# Mutating a minibinder against FliL

The target was the flagellar protein FliL from Rhodobacterales.

Target sequence: MGHEPPSRPTEYVPVAFVPLETLIVSLGSEASGQHLIVTAELEVDPDYAAEVTTLSPRVLDVLNSYLRVVALEELSEPTSLIRMRAQMLRRIQVVTGAGRVRDLLITQFVVN

Starting binder sequence: MSKPLRSFLRFIEVNKEKLKKEKPTKESEEYLKALEKAEKNPTLENVEEVFKRLGEYNEDQGHITDYNLFALQYMPKLRKILQ

Here is the predicted structure of the unmutated complex.
């Protein structure tokens, strides 16, 4: 009797989406009037969706703290934007714990 | 379904719901049409049209810059799977 093969191909891994409240982060001094607007969802293992949802306020705090110090010129460079997404995901994963949040789905990322 | 396509379809769903809550403009209606077309038939051409119309919509909204991180993250992967 042989052993079962590995249980699943990676393309069929189930996912749940945990929506985050929209962040509005002031860029530079308050007198500038520019704001970064970010809307996102967390791609999570469904088994952890409830736990991650309860951590949403801490996730938002961490993202706000990170985005508040991002330089405006970084927003004009595509490689900087990719790095920022990776940094946001890493910081989210620190807050939520290993293995819970798989990815960050950004649905809006604009300067107003 | 592959991860890049799943994420793209979720992007579409979220943005369609956002647009439905807003007062329509010419640009938002064209963006919504592109989202619906790519949702039904996610060819590379239709996906690229979504991001084109997103840019035009953002410009109409008065946004200073169009930072579409989703497109930057996923277009290389989507090009591989959609041809």
């Amino acid at each position: 009797m042989g052993h079962e093969p590995p249980s699943r191909p990676t393309e069929y891994v189930p996912v749940a989406f945990v929506p985050l409240e929209t962040l509005i982060v002031s860029l530079g001094s308050e007198a500038s009037g520019q704001h970064l607007i970010v809307t996102a969802e967390l791609e999570v293992d469904p088994d952890y969706a409830a736990e991650v949802t309860t951590l949403s306020p801490r996730v938002l705090d961490v993202l706000n703290s990170y985005l508040r110090v991002v330089a405006l010129e970084e927003l004009s460079e595509p490689t900087s934007l990719i790095r920022m997404r990776a940094q946001m995901l890493r910081r989210i994963q620190v807050v939520t714990g290993a293995g819970r949040v798989r990815d960050l789905l950004i649905t809006q990322f604009v300067v107003n | 379904m592959s991860k890049p396509l799943r994420s793209f379809l979720r992007f579409i769903e979220v943005n369609k719901e956002k647009l439905k809550k807003e007062k329509p403009t010419k640009e938002s209606e064209e963006y919504l049409k592109a989202l619906e077309k790519a949702e039904k038939n996610p060819t590379l051409e239709n996906v690229e049209e979504v991001f084109k119309r997103l840019g035009e919509y953002n410009e109409d909204q008065g946004h200073i810059t169009d930072y579409n991180l989703f497109a930057l993250q996923y277009m290389p992967k989507l090009r591989k799977i959609l041809q």

All structures and binding outcomes here came from computational prediction, and none was measured.

## Helix 4 and the end of helix 1

Step 1 was L69→K, in binder helix 4, where leucine lay against the target's L81, I106 and F109. It scored level with the starting design, which remained the template. Lysine left that hydrophobic patch to touch FliL's E77 and P78 and hydrogen-bond to the backbone of L75 and E77. The pose shifted and binder F70 met L81 and F109, perhaps compensating.

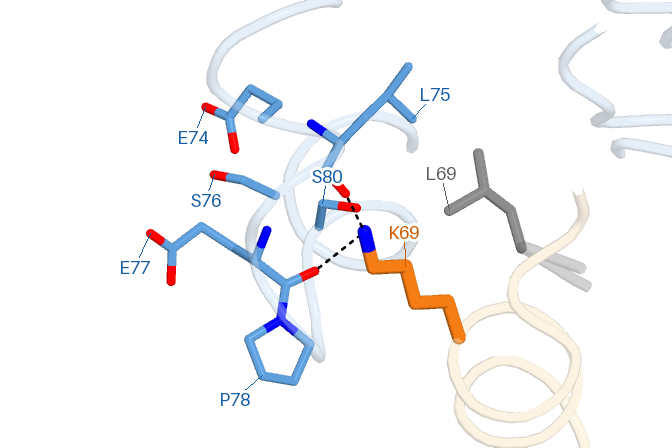
L69→K near target L75, E77 and P78, with the old binder laid onto the new pose, the old side chain gray, the new one orange and target residues blue. These views use one predicted model apiece and draw its polar contacts as dashes; some don't hold up in repeat predictions, and the text doesn't count them.

Step 2, N15→Q, lengthened a helix 1 amide that hydrogen-bonded to the backbone of target T107. The score was essentially unchanged, and the template kept asparagine. Glutamine made the same bond, so either length seemed to fit.

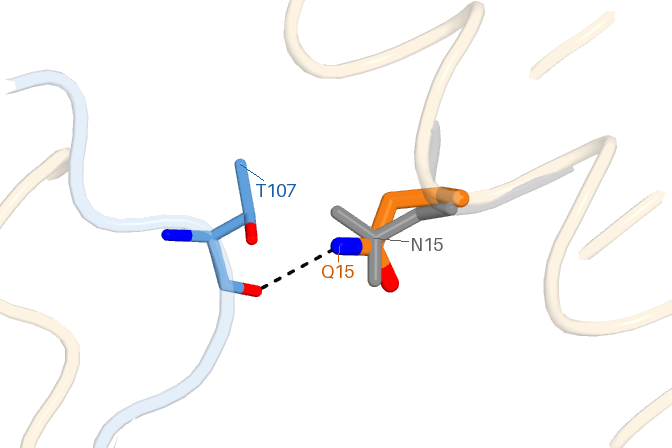
N15→Q beside target T107.

Step 3 made Q73→Y in helix 4, where glutamine touched and hydrogen-bonded to target R85. The mutant scored above the template and replaced it. Tyrosine gave up the bond but rested against both R85 and I82 of FliL, and binder L69 also reached I82. A broad ring probably covered this partly hydrophobic surface better than an amide.

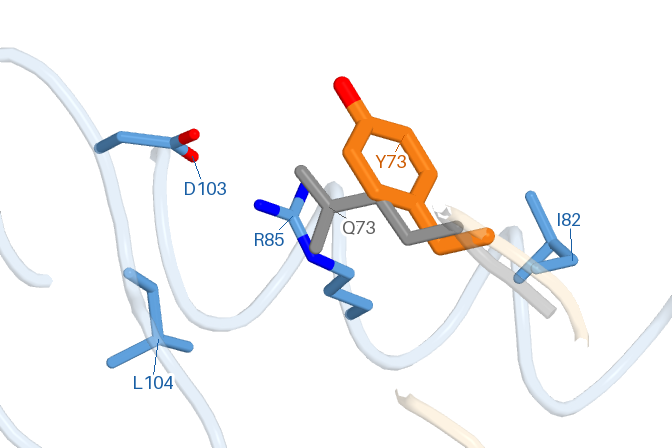
Q73→Y with target I82 and R85.

## Helix 1 against the target's strands

Step 4 combined S7→V + V14→H. Serine had hydrogen-bonded to target E43, and valine had touched target T107. The pair scored far below the template. V7 traded the bond for contact with FliL's L105, while H14 hydrogen-bonded to its E41 and T107. Binder R6 and N15 lost their bonds to the target backbone, so the helix may have been unsettled, though neither mutation could be blamed alone.

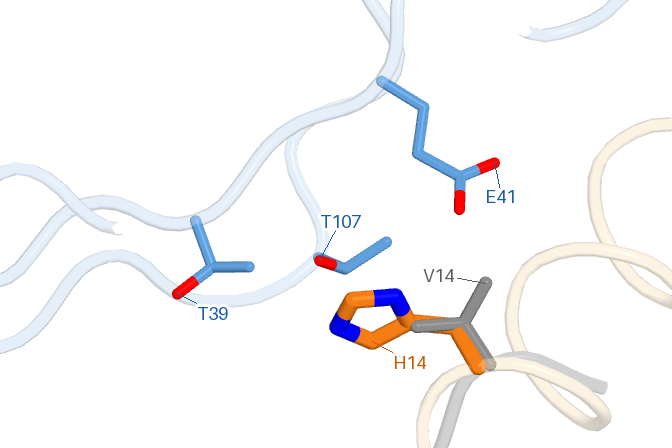
V14→H among target T39, E41 and T107.

Step 5 tried V14→F + K80→A, replacing the valine against target T107 and a helix 4 lysine with no persistent target contact. This design was far inferior by the score. F14 touched FliL's T39 and T107, A80 made no lasting contact, and binder S7 lost its bond to E43. Both steps with a ring at 14 suggested limited room there, but each included a second mutation.

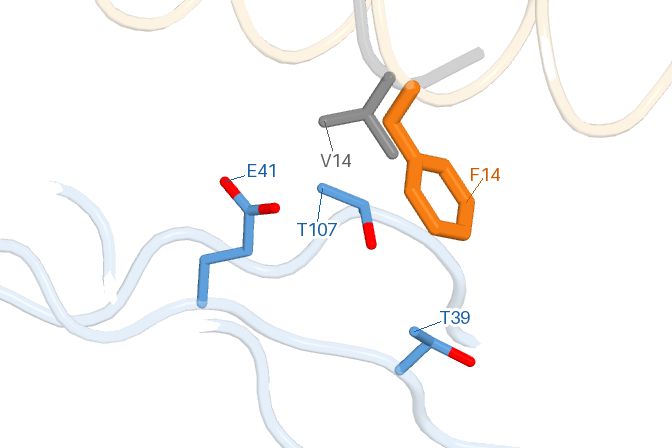
V14→F near target T39, E41 and T107.

## The loop before helix 4

Step 6, D66→Y, changed a loop aspartate that had no stable contact with FliL. It scored above the template and was carried forward. Tyrosine settled against target L75 and S76, and neighboring binder Y67 gained S76 and P78, although L69 lost I82. The ring likely helped by covering surface that the short, charged aspartate had left unused.

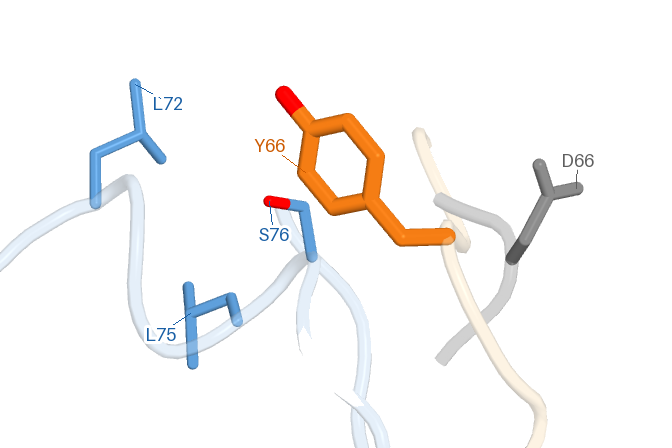
D66→Y beside target L75 and S76.

## The binder's N-terminal region and loop residue 67

In step 7, R6→L replaced a helix 1 arginine that touched target V15 and hydrogen-bonded to the backbone of V13. The score held steady, and the template stayed. Leucine kept only the V15 contact, suggesting that the bond contributed little.

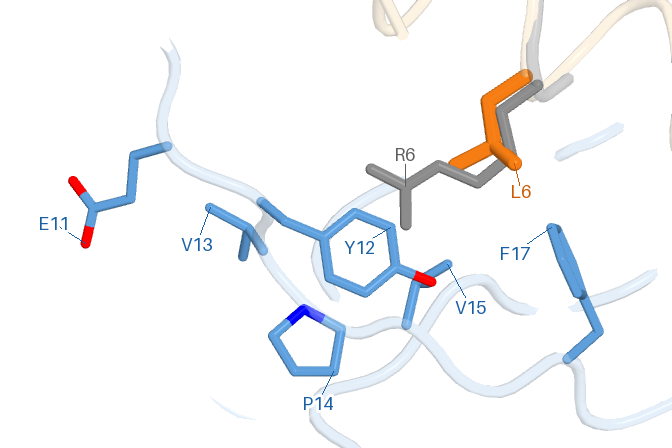
R6→L near target V13 and V15.

Step 8 was R10→I + Y67→Q. Arginine had lain across target F17 and L105 and formed a salt bridge with E41, while the loop tyrosine had touched target S76, P78 and L81. Together the mutations scored far below the template. I10 kept the hydrophobic contacts but lost the bridge, and Q67 lost S76. Either loss could have mattered.

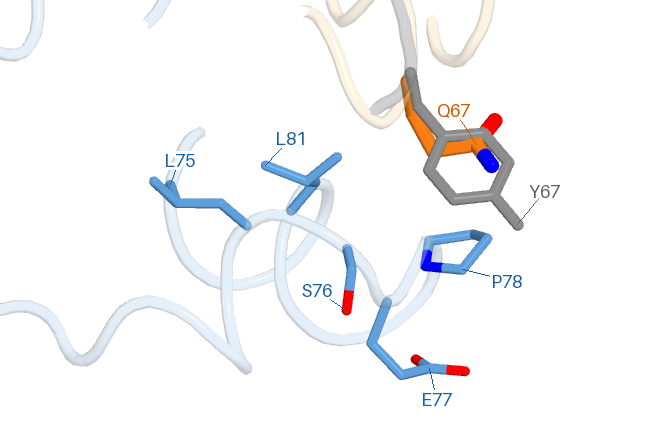
Y67→Q near target S76, P78 and L81.

Step 9 paired M1→R + R10→V, changing a terminal methionine that only grazed target E11 and the arginine bridging to E41. The result was inferior by the score. R1 found no lasting partner, and V10 touched FliL's F17 and L105 but not E41. Leaving that carboxylate without its partner was a plausible cost, though this step did not isolate it.

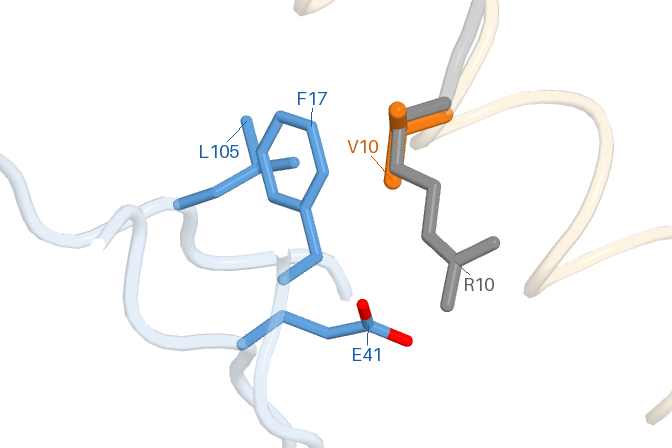
R10→V with target F17, E41 and L105.

Step 10 tested M1→V alone, at the terminus that brushed target E11. It scored on a par with the template and was not kept. Valine was just as marginal a contact, as might be expected at the fringe of an interface.

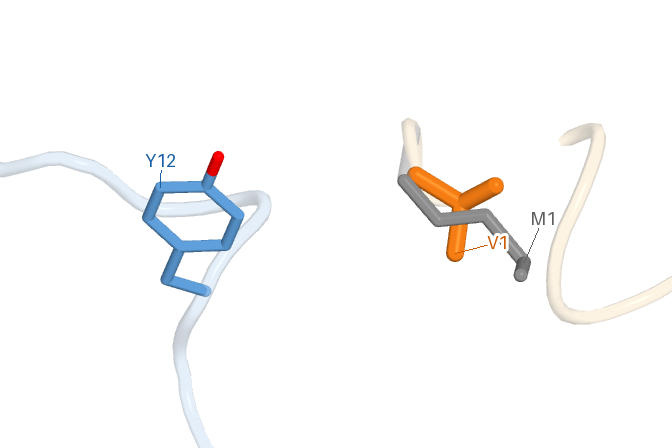
M1→V near target Y12.

Step 11, R10→Y, put a ring in place of the arginine spanning target F17, L105 and E41. The score fell far below the template's. Tyrosine touched all three and even hydrogen-bonded to E41, so the contacts alone did not explain the drop. The rigid ring may have fitted poorly.

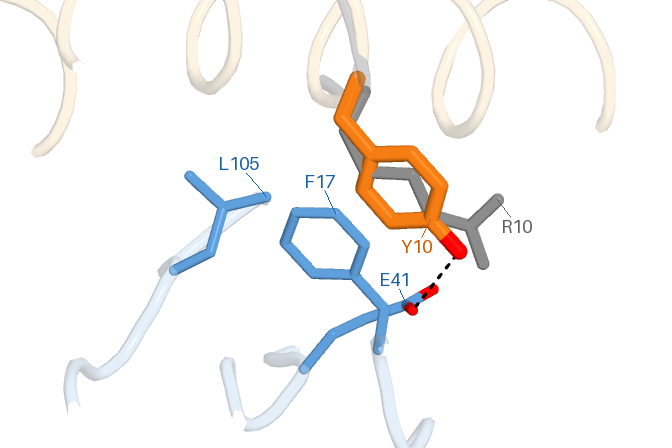
R10→Y among target F17, E41 and L105.

Step 12 exchanged the same salt-bridging arginine through R10→Q. This mutant roughly tied the template, which retained arginine. Glutamine preserved the contacts with target F17 and L105 and hydrogen-bonded to E41, which binder V14 now touched too. Across the variants at 10, charge appeared less important than a slender, flexible side chain with a polar tip reaching E41.

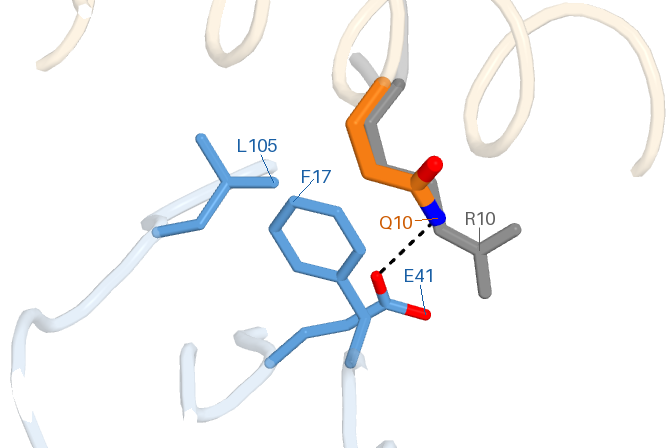
R10→Q with target F17, E41 and L105.

## Around the target's C-terminal strand

Step 13 made F70→L in helix 4, where phenylalanine rested on target L105. There was no clear change in score, and the template stood. Leucine instead met FliL's L81, I106, Q108 and F109, and binder Y73 gained a hydrogen bond to R85. However, binder Y66, Y67 and L69 lost L75, L81 and I106, respectively, so gains and losses may have cancelled.

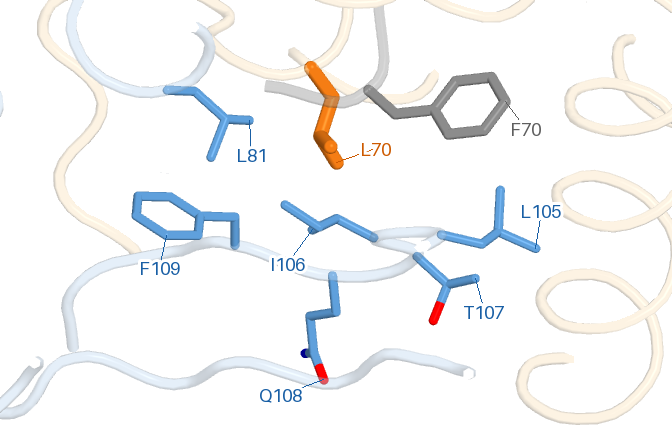
F70→L near target L81, L105, I106, Q108 and F109.

Step 14 joined S7→D + H63→Y. The helix 1 serine had hydrogen-bonded to target E43, and the loop histidine had touched target V110 and N112. The pair was superior by the score and became the template. Y63 kept the same partners, perhaps covering them more fully. D7 touched FliL's L105 but sat near the like charges of E43 and D103, normally an unfavorable arrangement. Binder Y74 traded its bond to D103 for contact with L105. The contacts gave no clear explanation, and neither mutation could be credited separately.

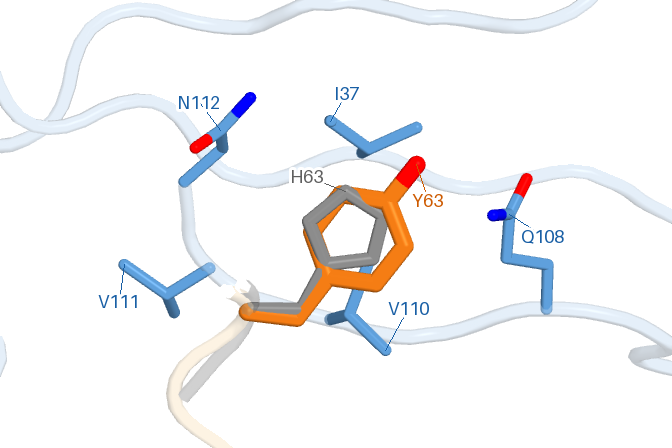
H63→Y beside target V110 and N112.

Step 15, Y63→A + Y66→F, altered the loop tyrosines lying against target V110 and N112 and against L75 and S76, respectively. It scored below the template. A63 only skimmed FliL's V111 and N112, F66 moved to F109, and binder Y73 lost I82. Reduced coverage at either loop site could have been responsible.

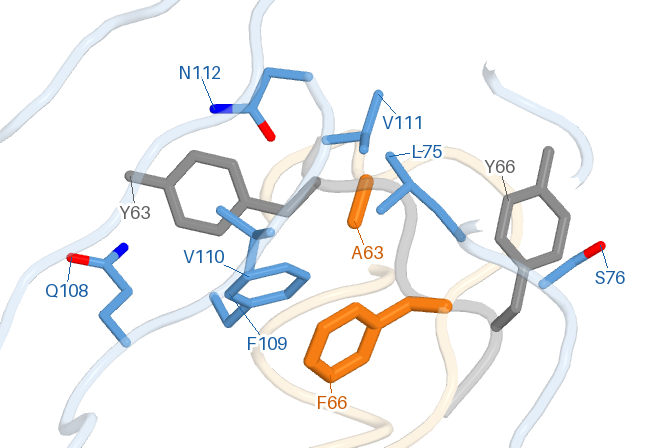
Y63→A + Y66→F with target L75, S76 and F109 through N112.

Step 16 tried I64→L at a loop residue whose backbone hydrogen-bonded to that of target V111. The score barely moved, so isoleucine stayed. Leucine retained the bond and added contact with V111. A main-chain interaction would be expected to tolerate such a similar side chain.

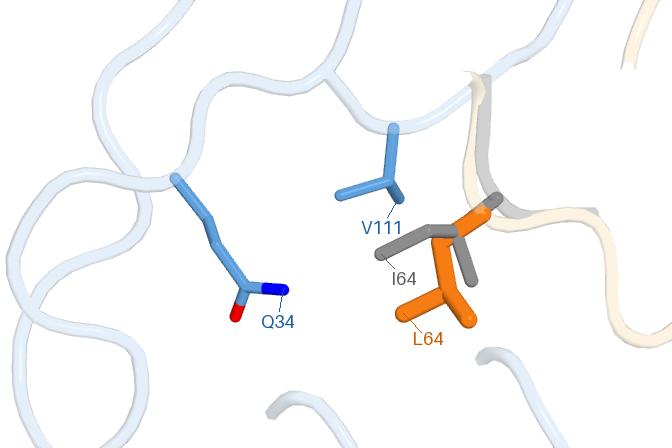
I64→L near target Q34 and V111.

Step 17, N15→Y, replaced the helix 1 asparagine bonded to the backbone of target T107. It scored about even with the template and was not adopted. Tyrosine also bonded to that backbone and leaned against T107. The shared bond may explain why all three residues tried here fared alike.

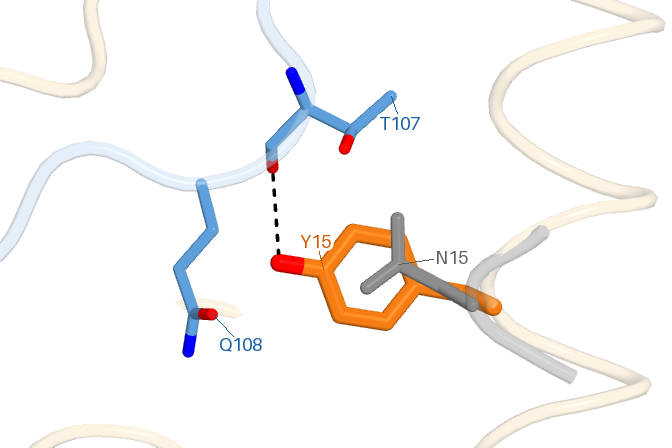
N15→Y beside target T107 and Q108.

## The interface as a whole

The best design was the template from step 14, carrying S7→D + H63→Y + D66→Y + Q73→Y. It scored far above the start, and its interface was predicted with confidence.

Final binder sequence: MSKPLRDFLRFIEVNKEKLKKEKPTKESEEYLKALEKAEKNPTLENVEEVFKRLGEYNEDQGYITYYNLFALYYMPKLRKILQ

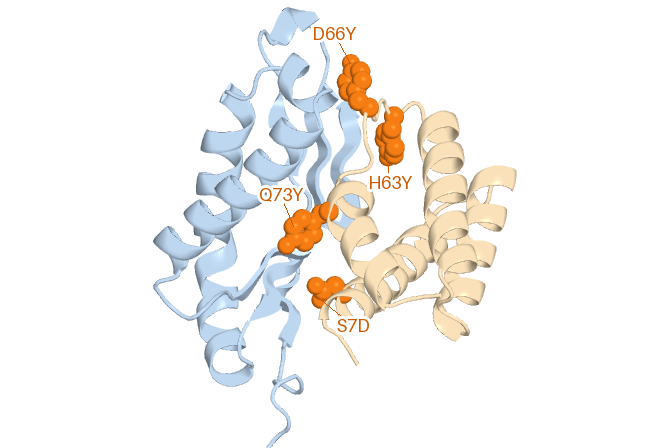
The final complex, with FliL pale blue, the binder pale orange and side chains that differ from the start as orange spheres.

The predictions favored aromatic coverage of FliL's helical surface. Tyrosine at binder 66, against target L75 and S76, and at 73, against I82 and R85, each improved predicted binding alone. Binder Y67, L69 and L72 covered the patch around target L81, although 69 tolerated lysine with a shift in pose. Y63 over target V110 and N112 was favored only as tested, together with D7.

Along the target's strands, the predictions favored arginine or glutamine at binder 10, crossing F17 and L105 to reach E41. The best design also kept K3 salt-bridged to target E43 and D103, F11 and a compact V14 against T107, and hydrogen bonds from 15 and 64 to the backbone of T107 and V111. Binder positions 1, 6, 15, 64 and 70 accepted the single substitutions tried.

The clearest thing to avoid was tyrosine at binder 10. On the less certain evidence of paired mutations, the predictions also disfavored branched hydrophobic residues at 10, rings at 14 and replacing the loop tyrosines.